# Designing a minibinder against a PadR-type regulator

A tryptophan sits on a strand of our target, between a helix rich in basic residues and a loop bearing a histidine. The target is a PadR N-terminal domain-containing transcription regulator from Caldisericota, and our binder is a helical protein of 80 residues. Every structure and binding outcome here comes from computation rather than experiment.

Target sequence: MERYKKCSIVSLLLKVAEEKNPFKISFFSSRKLIAFYILYLLNKKDFYGQELMLKIQEDSKGMWIANPGFVYPVLKRLRREGLIEGAWSKDSPHPRLIYSMTEKGKSEYKEVYSVLKGKYDEFLEKLEMLKKEVFSNERNSK

Starting binder: DDKYIEIFKFILKLVEEVFKDSNSSDGDDGDKEFNNALGYVMDRVHEEFGDEFDDDDYDIYQIIYQIIKLLLKLLKKLSQ

In silico complex, binder last:
């Protein structure tokens, strides 16, 4: 109850960057990854919720199942935290809820992006070193 | 439990409205029209009832989405 129940999504993402154990980064939850990717997409343009689901699934080549149970709770939380806002589209008997990033959202995304990119690059470098050592053992097969 | 009945009635009303508005004309974009109706109803439910769910209530959103899909498919089948 005192550990993670009230942290914002941004705060949780920044805590990933503080993790020194590279293998604990692999426990980064799908919801946090989807939340970060939603912020990335909304930093580029506005989206409907259904568009976000389709875009995430397409961009991940099906690795992420961005169904309503993953996407809508994230959208609700980001909106409650003031990082995004929603407005109904005009000109339709069946309007859509358009999500856009707030100024707070843009600022916090920029900070999270910079920190996570640095951490991600460090992790990939360590993986490349491990890959190089492991694959050098394939000489056993010849 | 009573809020889920209220949500279901809200979904039925919206699905009926969408079906009446889209009745008939040319189904030249049937899949696009279906997906638009699904998105609209889902957005309305999320806006009207989203604050009544727990923050990480994954299953309820998925269940609602599938109910909307089922009702839209059922009405289309019954209209034929």
């Amino acid at each position: 109850m005192e550990r993670y129940k009230k942290c914002s999504i941004v705060s949780l993402l920044l805590k990933v960057a503080e993790e020194k154990n590279p293998f604990k980064i692999s426990f980064f939850s799908s919801r946090k990854l989807i939340a970060f990717y939603i912020l990335y997409l909304l930093n580029k343009k506005d989206f409907y919720g259904q568009e976000l689901m389709l875009k995430i699934q397409e961009d991940s080549k099906g690795m992420w199942i961005a169904n309503p149970g993953f996407v809508y709770p994230v959208l609700k939380r980001l909106r409650r935290e003031g990082l995004i806002e929603g407005a109904w589209s005009k000109d339709s008997p069946h309007p859509r809820l358009i999500y856009s990033m707030t100024e707070k959202g843009k600022s916090e995304y920029k900070e999270v992006y910079s920190v996570l990119k640095g951490k991600y690059d460090e992790f990939l470098e360590k993986l490349e070193m491990l890959k190089k050592e492991v694959f050098s053992n394939e000489r056993n097969s010849k | 439990d009573d809020k889920y009945i209220e949500i279901f009635k809200f979904i039925l009303k919206l699905v009926e409205e969408v079906f009446k508005d889209s009745n008939s004309s040319d189904g030249d974009d049937g899949d696009k029209e279906f997906n638009n109706a699904l998105g609209y109803v889902m957005d309305r439910v999320h806006e009207e009832f989203g604050d009544e769910f727990d923050d990480d209530d994954y299953d309820i959103y998925q269940i609602i989405y599938q109910i909307i899909k089922l009702l839209l498919k059922l009405l289309k089948k019954l209209s034929q």

At the outset, the binder's second helix runs past the target's Y72, W88 and L97, while its first helix touches the loop at H94. Its third helix lies against the target's P68 and G69, and binder E47 and D55 pair with the target's basic K76, R79 and R80. Each design mutates the best binder so far, which we call the template.

## 1. Q62N/Y65W/K76Q

Relative to the starting template, Q62N/Y65W/K76Q gives a better predicted binder. On the third helix, Q62 merely rests against the target's N67, whereas the shorter asparagine hydrogen-bonds to the backbone of G69. W65 keeps the tyrosine's contacts with target M53 and P68, and its larger ring also reaches Q50. Binder Y58 gains a hydrogen bond to target R31.

The binder's own position 76 makes no steady contact before or after. So the changes at 62 and 65 are the likelier contributors, though we cannot separate them. All three mutations enter the template.

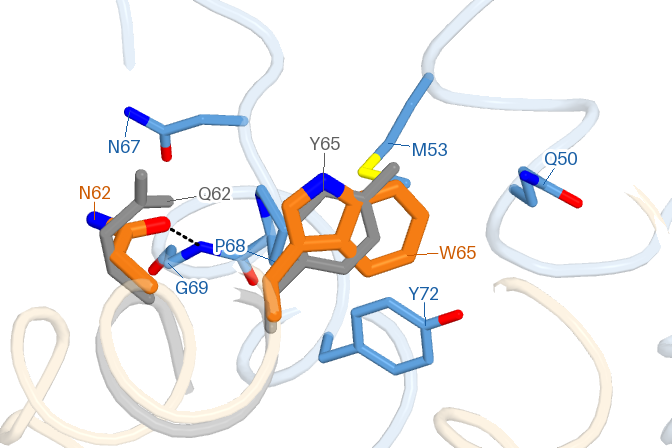
Y65W and Q62N near target Q50, M53, N67, P68 and G69, with old side chains gray, new ones orange and target residues blue. The close-ups each come from a single predicted structure, whose polar contacts are dashed; the text counts only contacts that most of the models share.

## 2. L38H/Y40D/M42A

As for L38H/Y40D/M42A, the binder is predicted to bind far worse. No reliable pose emerges, so we can reason only from the template. On its second helix, L38 grazes target Q50, Y40 lies against H94 and P95, and M42 leans on Y72. Alanine gives up most of methionine's nonpolar surface, and the other mutations put polar groups in place of largely hydrophobic ones. Any of these could be costly, and we keep the template.

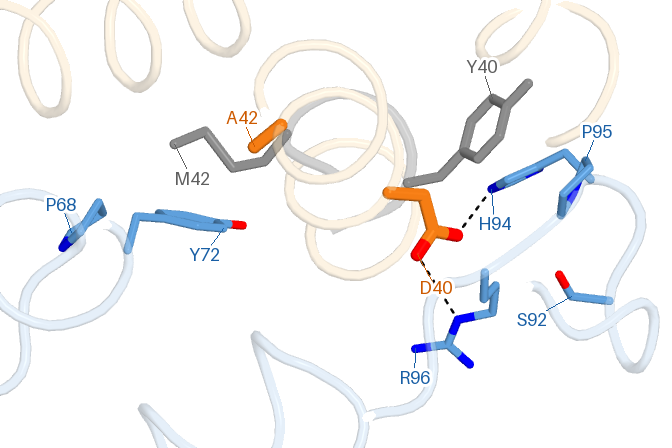
Y40D and M42A with target Y72, H94, P95 and R96.

## 3. N36K/Y40S/Y58A

Following N36K/Y40S/Y58A, we expect the target to be bound better than by the template. On the second helix, S40 still touches target H94 and now hydrogen-bonds to the backbone of P95. K36, however, gives up the asparagine's hydrogen bonds to R96. On the third helix, A58 loses the tyrosine's contacts with target R31 and P73 but stays against G69, which binder Y61 now reaches too.

Perhaps removing two bulky rings lets the helices settle more comfortably, outweighing the lost bonds. This design becomes the template.

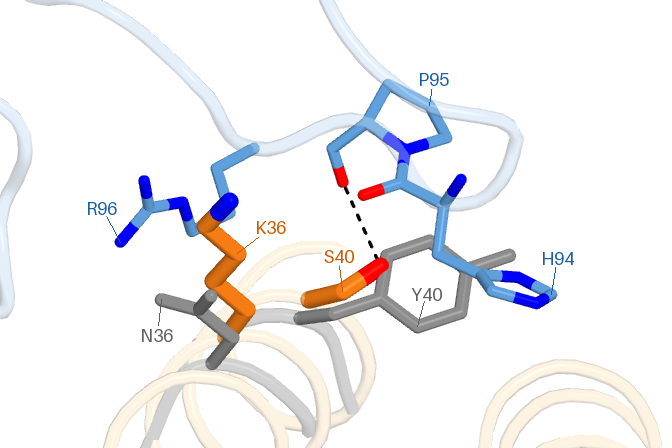
Y40S and N36K beside target H94, P95 and R96.

## 4. D56Y/N62S

The modelled interaction of the D56Y/N62S variant loses strength against the template. Binder D56, in the loop before the third helix, only brushes target R31, and tyrosine finds no steady partner there. The clearer change is at 62, where serine barely reaches target N67 and G69 and the hydrogen bond to G69 disappears. Serine can form such bonds, but is probably too short here. A new contact between binder E47 and target L97 does not compensate, and the template stands.

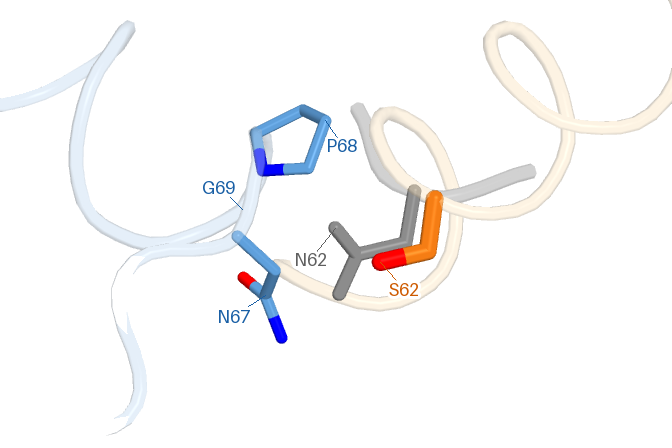
N62S next to target N67, P68 and G69.

## 5. N35K/S40Y

In this binder, N35K/S40Y reduces predicted binding. Position 35, on the second helix, bonds to target Q50 through its own backbone, and lysine preserves that. Restoring tyrosine at 40 brings back packing against target P95 but sacrifices the hydrogen bond to its backbone. Together with design 3, this suggests that serine suits the loop better than a large ring, although neither comparison isolates it. We carry neither mutation forward.

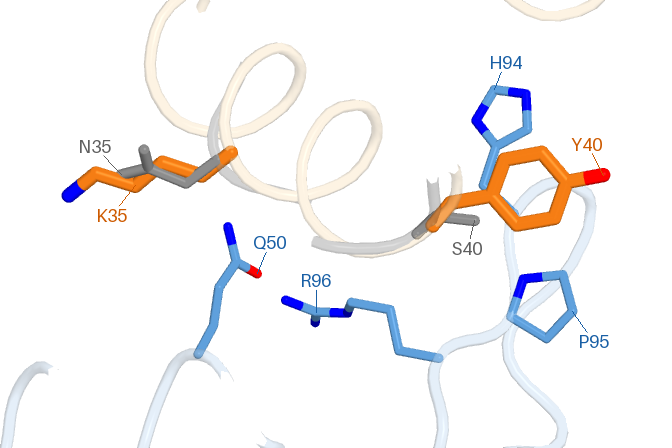
S40Y and N35K with target Q50, H94, P95 and R96.

## 6. E17V/R44M/H46N

In terms of predicted binding, E17V/R44M/H46N is a step backward from the template. On the first helix, valine loses the faint contact of E17 with target H94. On the second, M44 lies against target W88 as the arginine does, and adds P95. But where H46 packs against target Y72 and K76, asparagine scarcely touches Y72. A smaller polar side chain covers that aromatic ring poorly, which plausibly explains the decline. The template is unchanged.

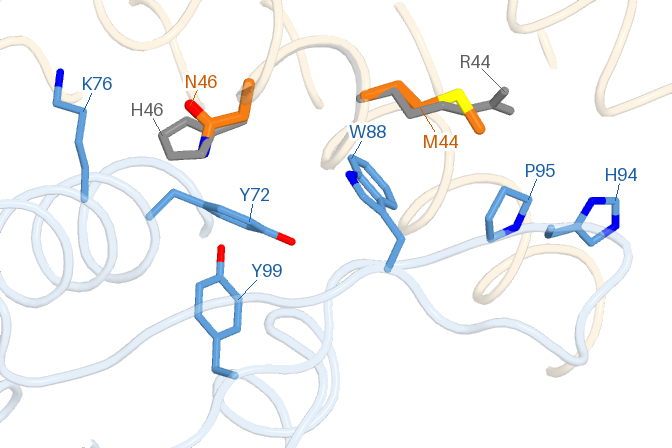
R44M and H46N among target Y72, K76, W88 and P95.

## 7. D21Y/N35E/D43L

Relative to the template, D21Y/N35E/D43L makes a far poorer predicted binder. It has no convincing pose, so consider what is being replaced. Binder D21, on the first helix, hydrogen-bonds to target H94, and N35 contributes through its backbone. D43, midway along the second helix, nestles against target W88 and L97 while hydrogen-bonding to Y72 and the L97 backbone. Leucine is similar in size but cannot accept those bonds. That makes D43L a strong suspect, with D21Y another, and we discard the design.

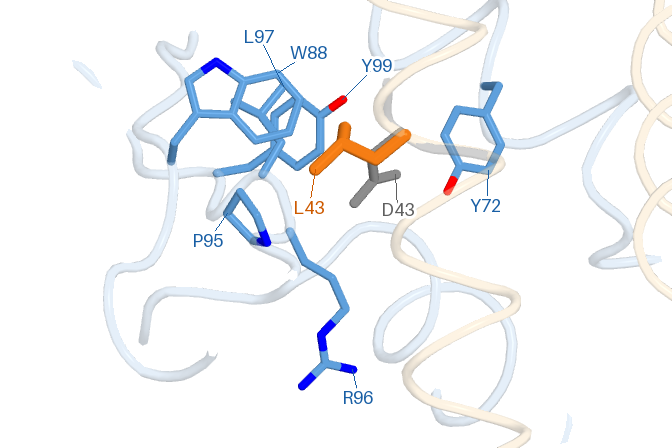
D43L overlaid on the template's pose, near target Y72, W88 and L97.

## 8. D43E/D51A

As for D43E/D51A, the binder ends up binding far worse in the prediction. E43 keeps the charge, the packing on target W88 and L97, and the bond to the L97 backbone. It trades the hydrogen bond to Y72 for packing, and adds a bond to the backbone of G49. Position 51, at the end of the second helix, hardly touches target K76 either way, while binder N62 slips off N67.

These contacts do not explain so large a drop. The longer glutamate may shift the helix, or the lost charge at 51 may matter. We stay with the template.

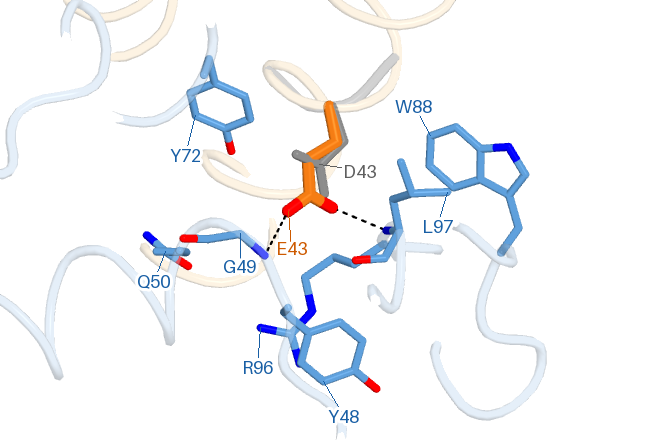
D43E amid target G49, Y72, W88 and L97.

## 9. E17D/D55E/A58L

Following E17D/D55E/A58L, the target should be bound worse than by the template, according to the prediction. In the binder's loop, D55 forms salt bridges with both K76 and R80 of the target. The longer E55 retains R80 but loses K76, while its backbone bonds to R31. L58 adds packing against target F70, and D17 falls out of reach of H94. The lost salt bridge or renewed bulk at 58 may be responsible. None of these mutations is retained.

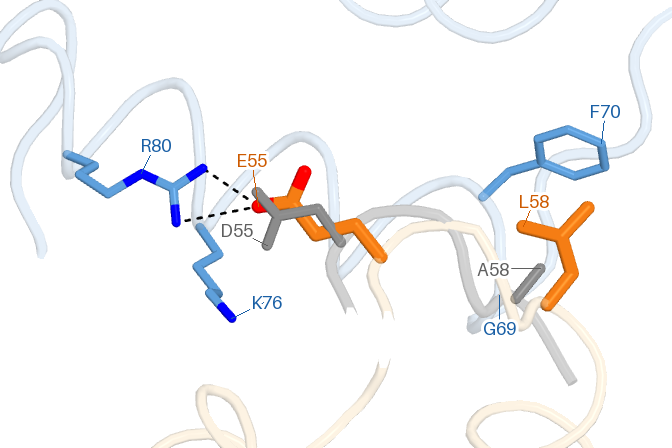
D55E and A58L with target G69, F70, K76 and R80.

## 10. D51L/Y61F/N62Q

The predicted interaction of the D51L/Y61F/N62Q variant is far weaker than the template's. No dependable pose is found. In the template, Y61 on the third helix lies across target P68, G69, Y72 and P73, and hydrogen-bonds to K76. Phenylalanine keeps the ring but lacks the hydroxyl. Meanwhile, Q62 undoes the change that brought the bond to target G69, and L51 removes a negative charge near K76. These losses may add up, and the template remains.

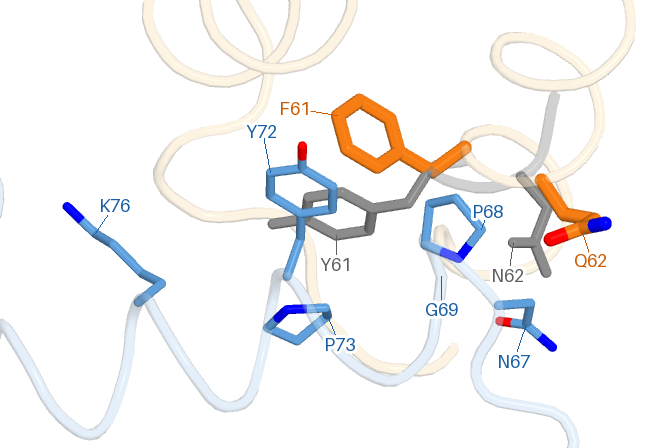
Y61F and N62Q against target N67, P68, G69, Y72, P73 and K76.

## 11. V18I/Y61K

In this binder, V18I/Y61K sharply reduces predicted binding. The model cannot place it with confidence. V18I is a modest enlargement where the first helix meets target H94. Y61K is more drastic: it replaces a flat ring, well suited to the target's prolines and glycine, with a flexible positive chain near target K76. We suspect the lysine, and set both mutations aside.

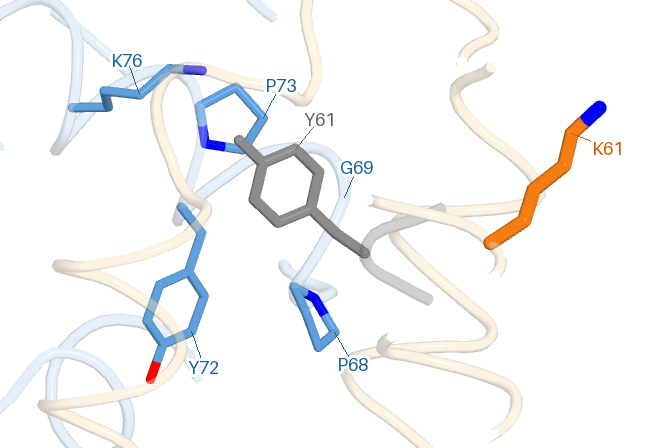
Y61K overlaid on the template's pose, near target P68, G69, Y72, P73 and K76.

## 12. D43W/D55E/W65M

In terms of predicted binding, D43W/D55E/W65M is a long step backward. Here too we have no trustworthy pose. Tryptophan at 43 demands much more room beside target W88 and L97, and cannot accept hydrogen bonds as aspartate does. E55 lengthens the partner of target K76 and R80, and M65 removes the broad ring lying on Q50, M53 and P68. With three regions altered, we cannot apportion the loss. We keep the template.

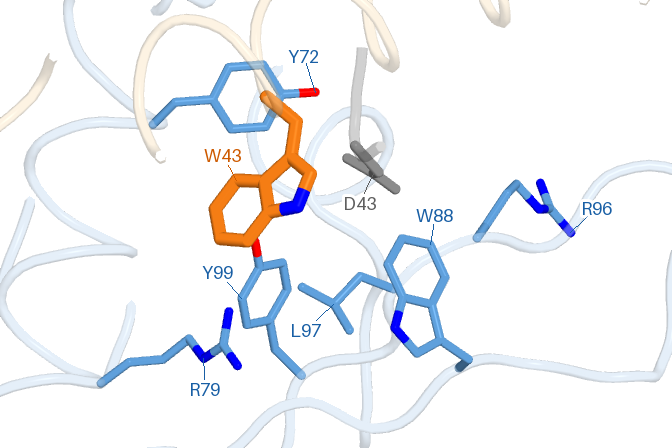
D43W with target Y72, R79, W88 and L97.

## 13. M42Y/D43Y/E47R

Relative to the template, M42Y/D43Y/E47R yields a much poorer binder in the prediction. This variant also lacks a reliable pose. It puts two large rings on the second helix where it meets target Y72, W88 and L97. It also turns binder E47, the salt-bridge partner of target R79, into a like charge. Crowding and repulsion are both plausible, and nothing is carried forward.

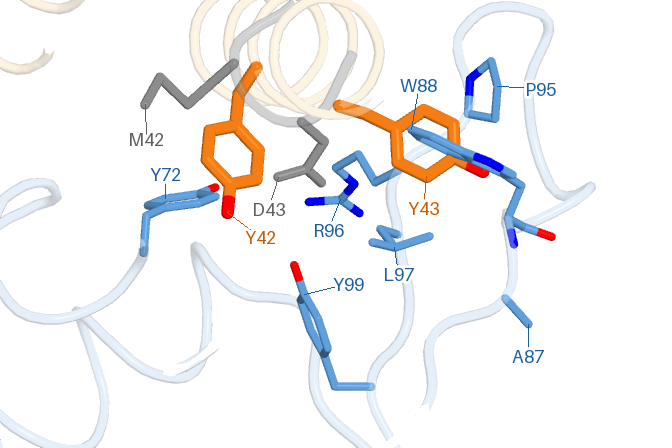
D43Y and M42Y overlaid on the template's pose, near target Y72, W88 and L97.

## 14. H46L/D51E

As for H46L/D51E, the binder is expected to bind better. L46 gives up the histidine's contact with target K76 but stays against Y72, and binder W65 now reaches that ring as well. E51, like the aspartate, only skims target K76. Since asparagine at 46 accompanies a loss in design 6, we can infer that Y72 prefers substantial nonpolar cover, though E51 may contribute.

Notice that binder D43 loses its hydrogen bond to Y72, so that bond appears dispensable. Both mutations join the template.

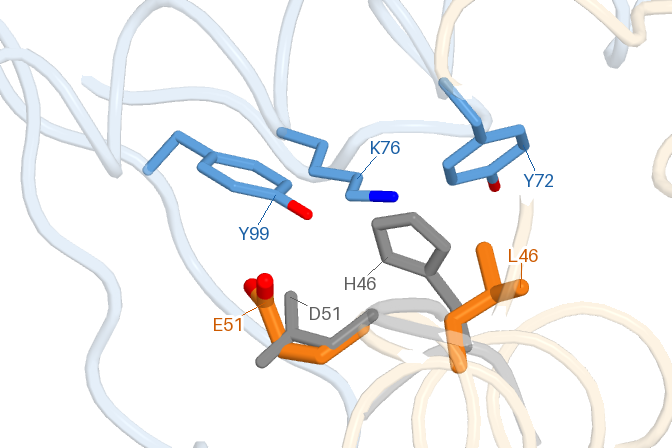
H46L and D51E beside target Y72 and K76.

## 15. M42W/D55Q/N62F

Following M42W/D55Q/N62F, the target is predicted to be bound worse than by the template. W42 keeps target Y72 and adds P68, but binder W65 loses its contact with Y72. Neutral Q55 forfeits the salt bridges to target K76 and R80, and the backbone of binder F53 lets go of K76. F62 cannot make the side-chain bond to target G69. Binder E51 picks up a salt bridge with K76, apparently too little to offset these losses. The template holds.

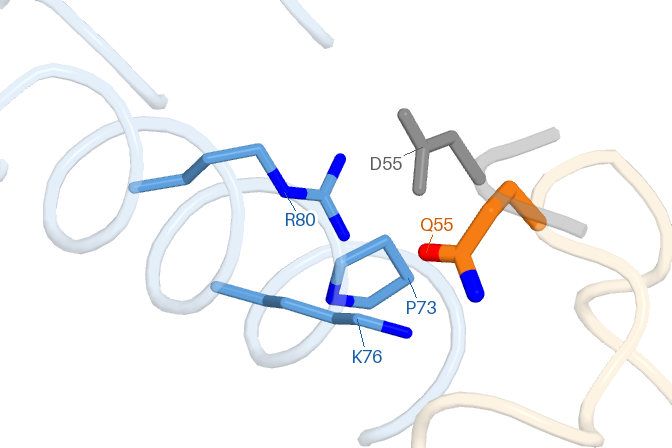
D55Q near target P73, K76 and R80.

## 16. V18A/S25R/I68A

The modelled interaction of the V18A/S25R/I68A variant keeps about the strength of the template. Binder positions 25, in a loop, and 68, on the third helix, make no steady target contact in either form. A18 largely withdraws from target H94, but binder E33 now hydrogen-bonds to that histidine, A37 packs against it, and K36 rests on R96. These new contacts may balance the loss. With no clear gain, we retain the template.

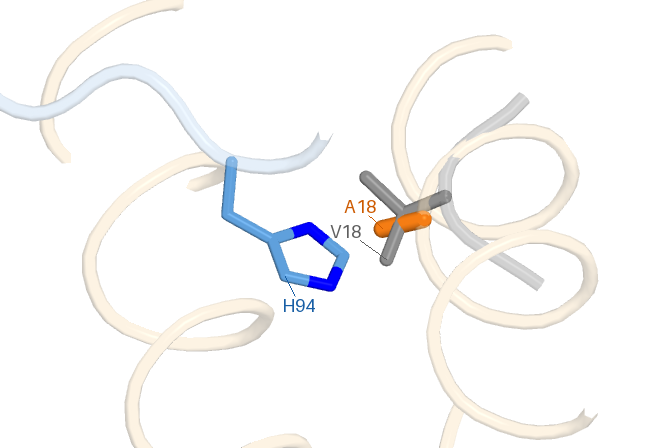
V18A next to target H94.

## What this target wants

The best binder overall is design 14, predicted to bind far better than the start, with a confidently modelled interface. It carries N36K/Y40S/H46L/D51E/Y58A/Q62N/Y65W/K76Q.

Final binder: DDKYIEIFKFILKLVEEVFKDSNSSDGDDGDKEFNKALGSVMDRVLEEFGEEFDDDDADIYNIIWQIIKLLLKLLQKLSQ

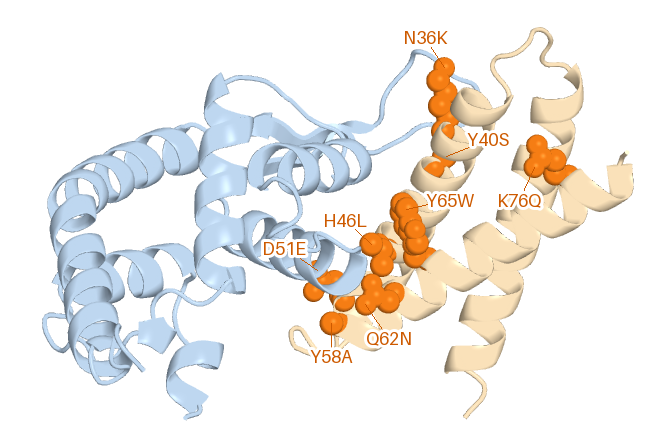
The whole final complex, with the target pale blue, the binder pale orange and side chains that differ from the start as orange spheres.

Because mutations always come in groups, the preferences at single positions are inferences. The predictions favor aspartate at binder position 43, fitted against target W88 and the L97 backbone. Every design that replaces it, even with glutamate, fares far worse. Around target Y72 and P68 they favor nonpolar and aromatic cover from binder M42, L46, Y61 and W65.

Facing the target's K76, R79 and R80, the predictions favor acidic side chains: binder E47, aspartate specifically at 55, and perhaps an acid at 51. Exposed target backbone suits compact polar partners, with binder S40 bonding to P95 and N62 to G69. A small residue at binder position 58 seems sufficient, and the contact at 18 appears negotiable.

The changes to avoid, on these predictions, are added bulk at binder positions 40 and 43, loss of the tyrosine at 61, a small polar residue at 46, and neutral or positive replacements for the acids that face the target's basic helix.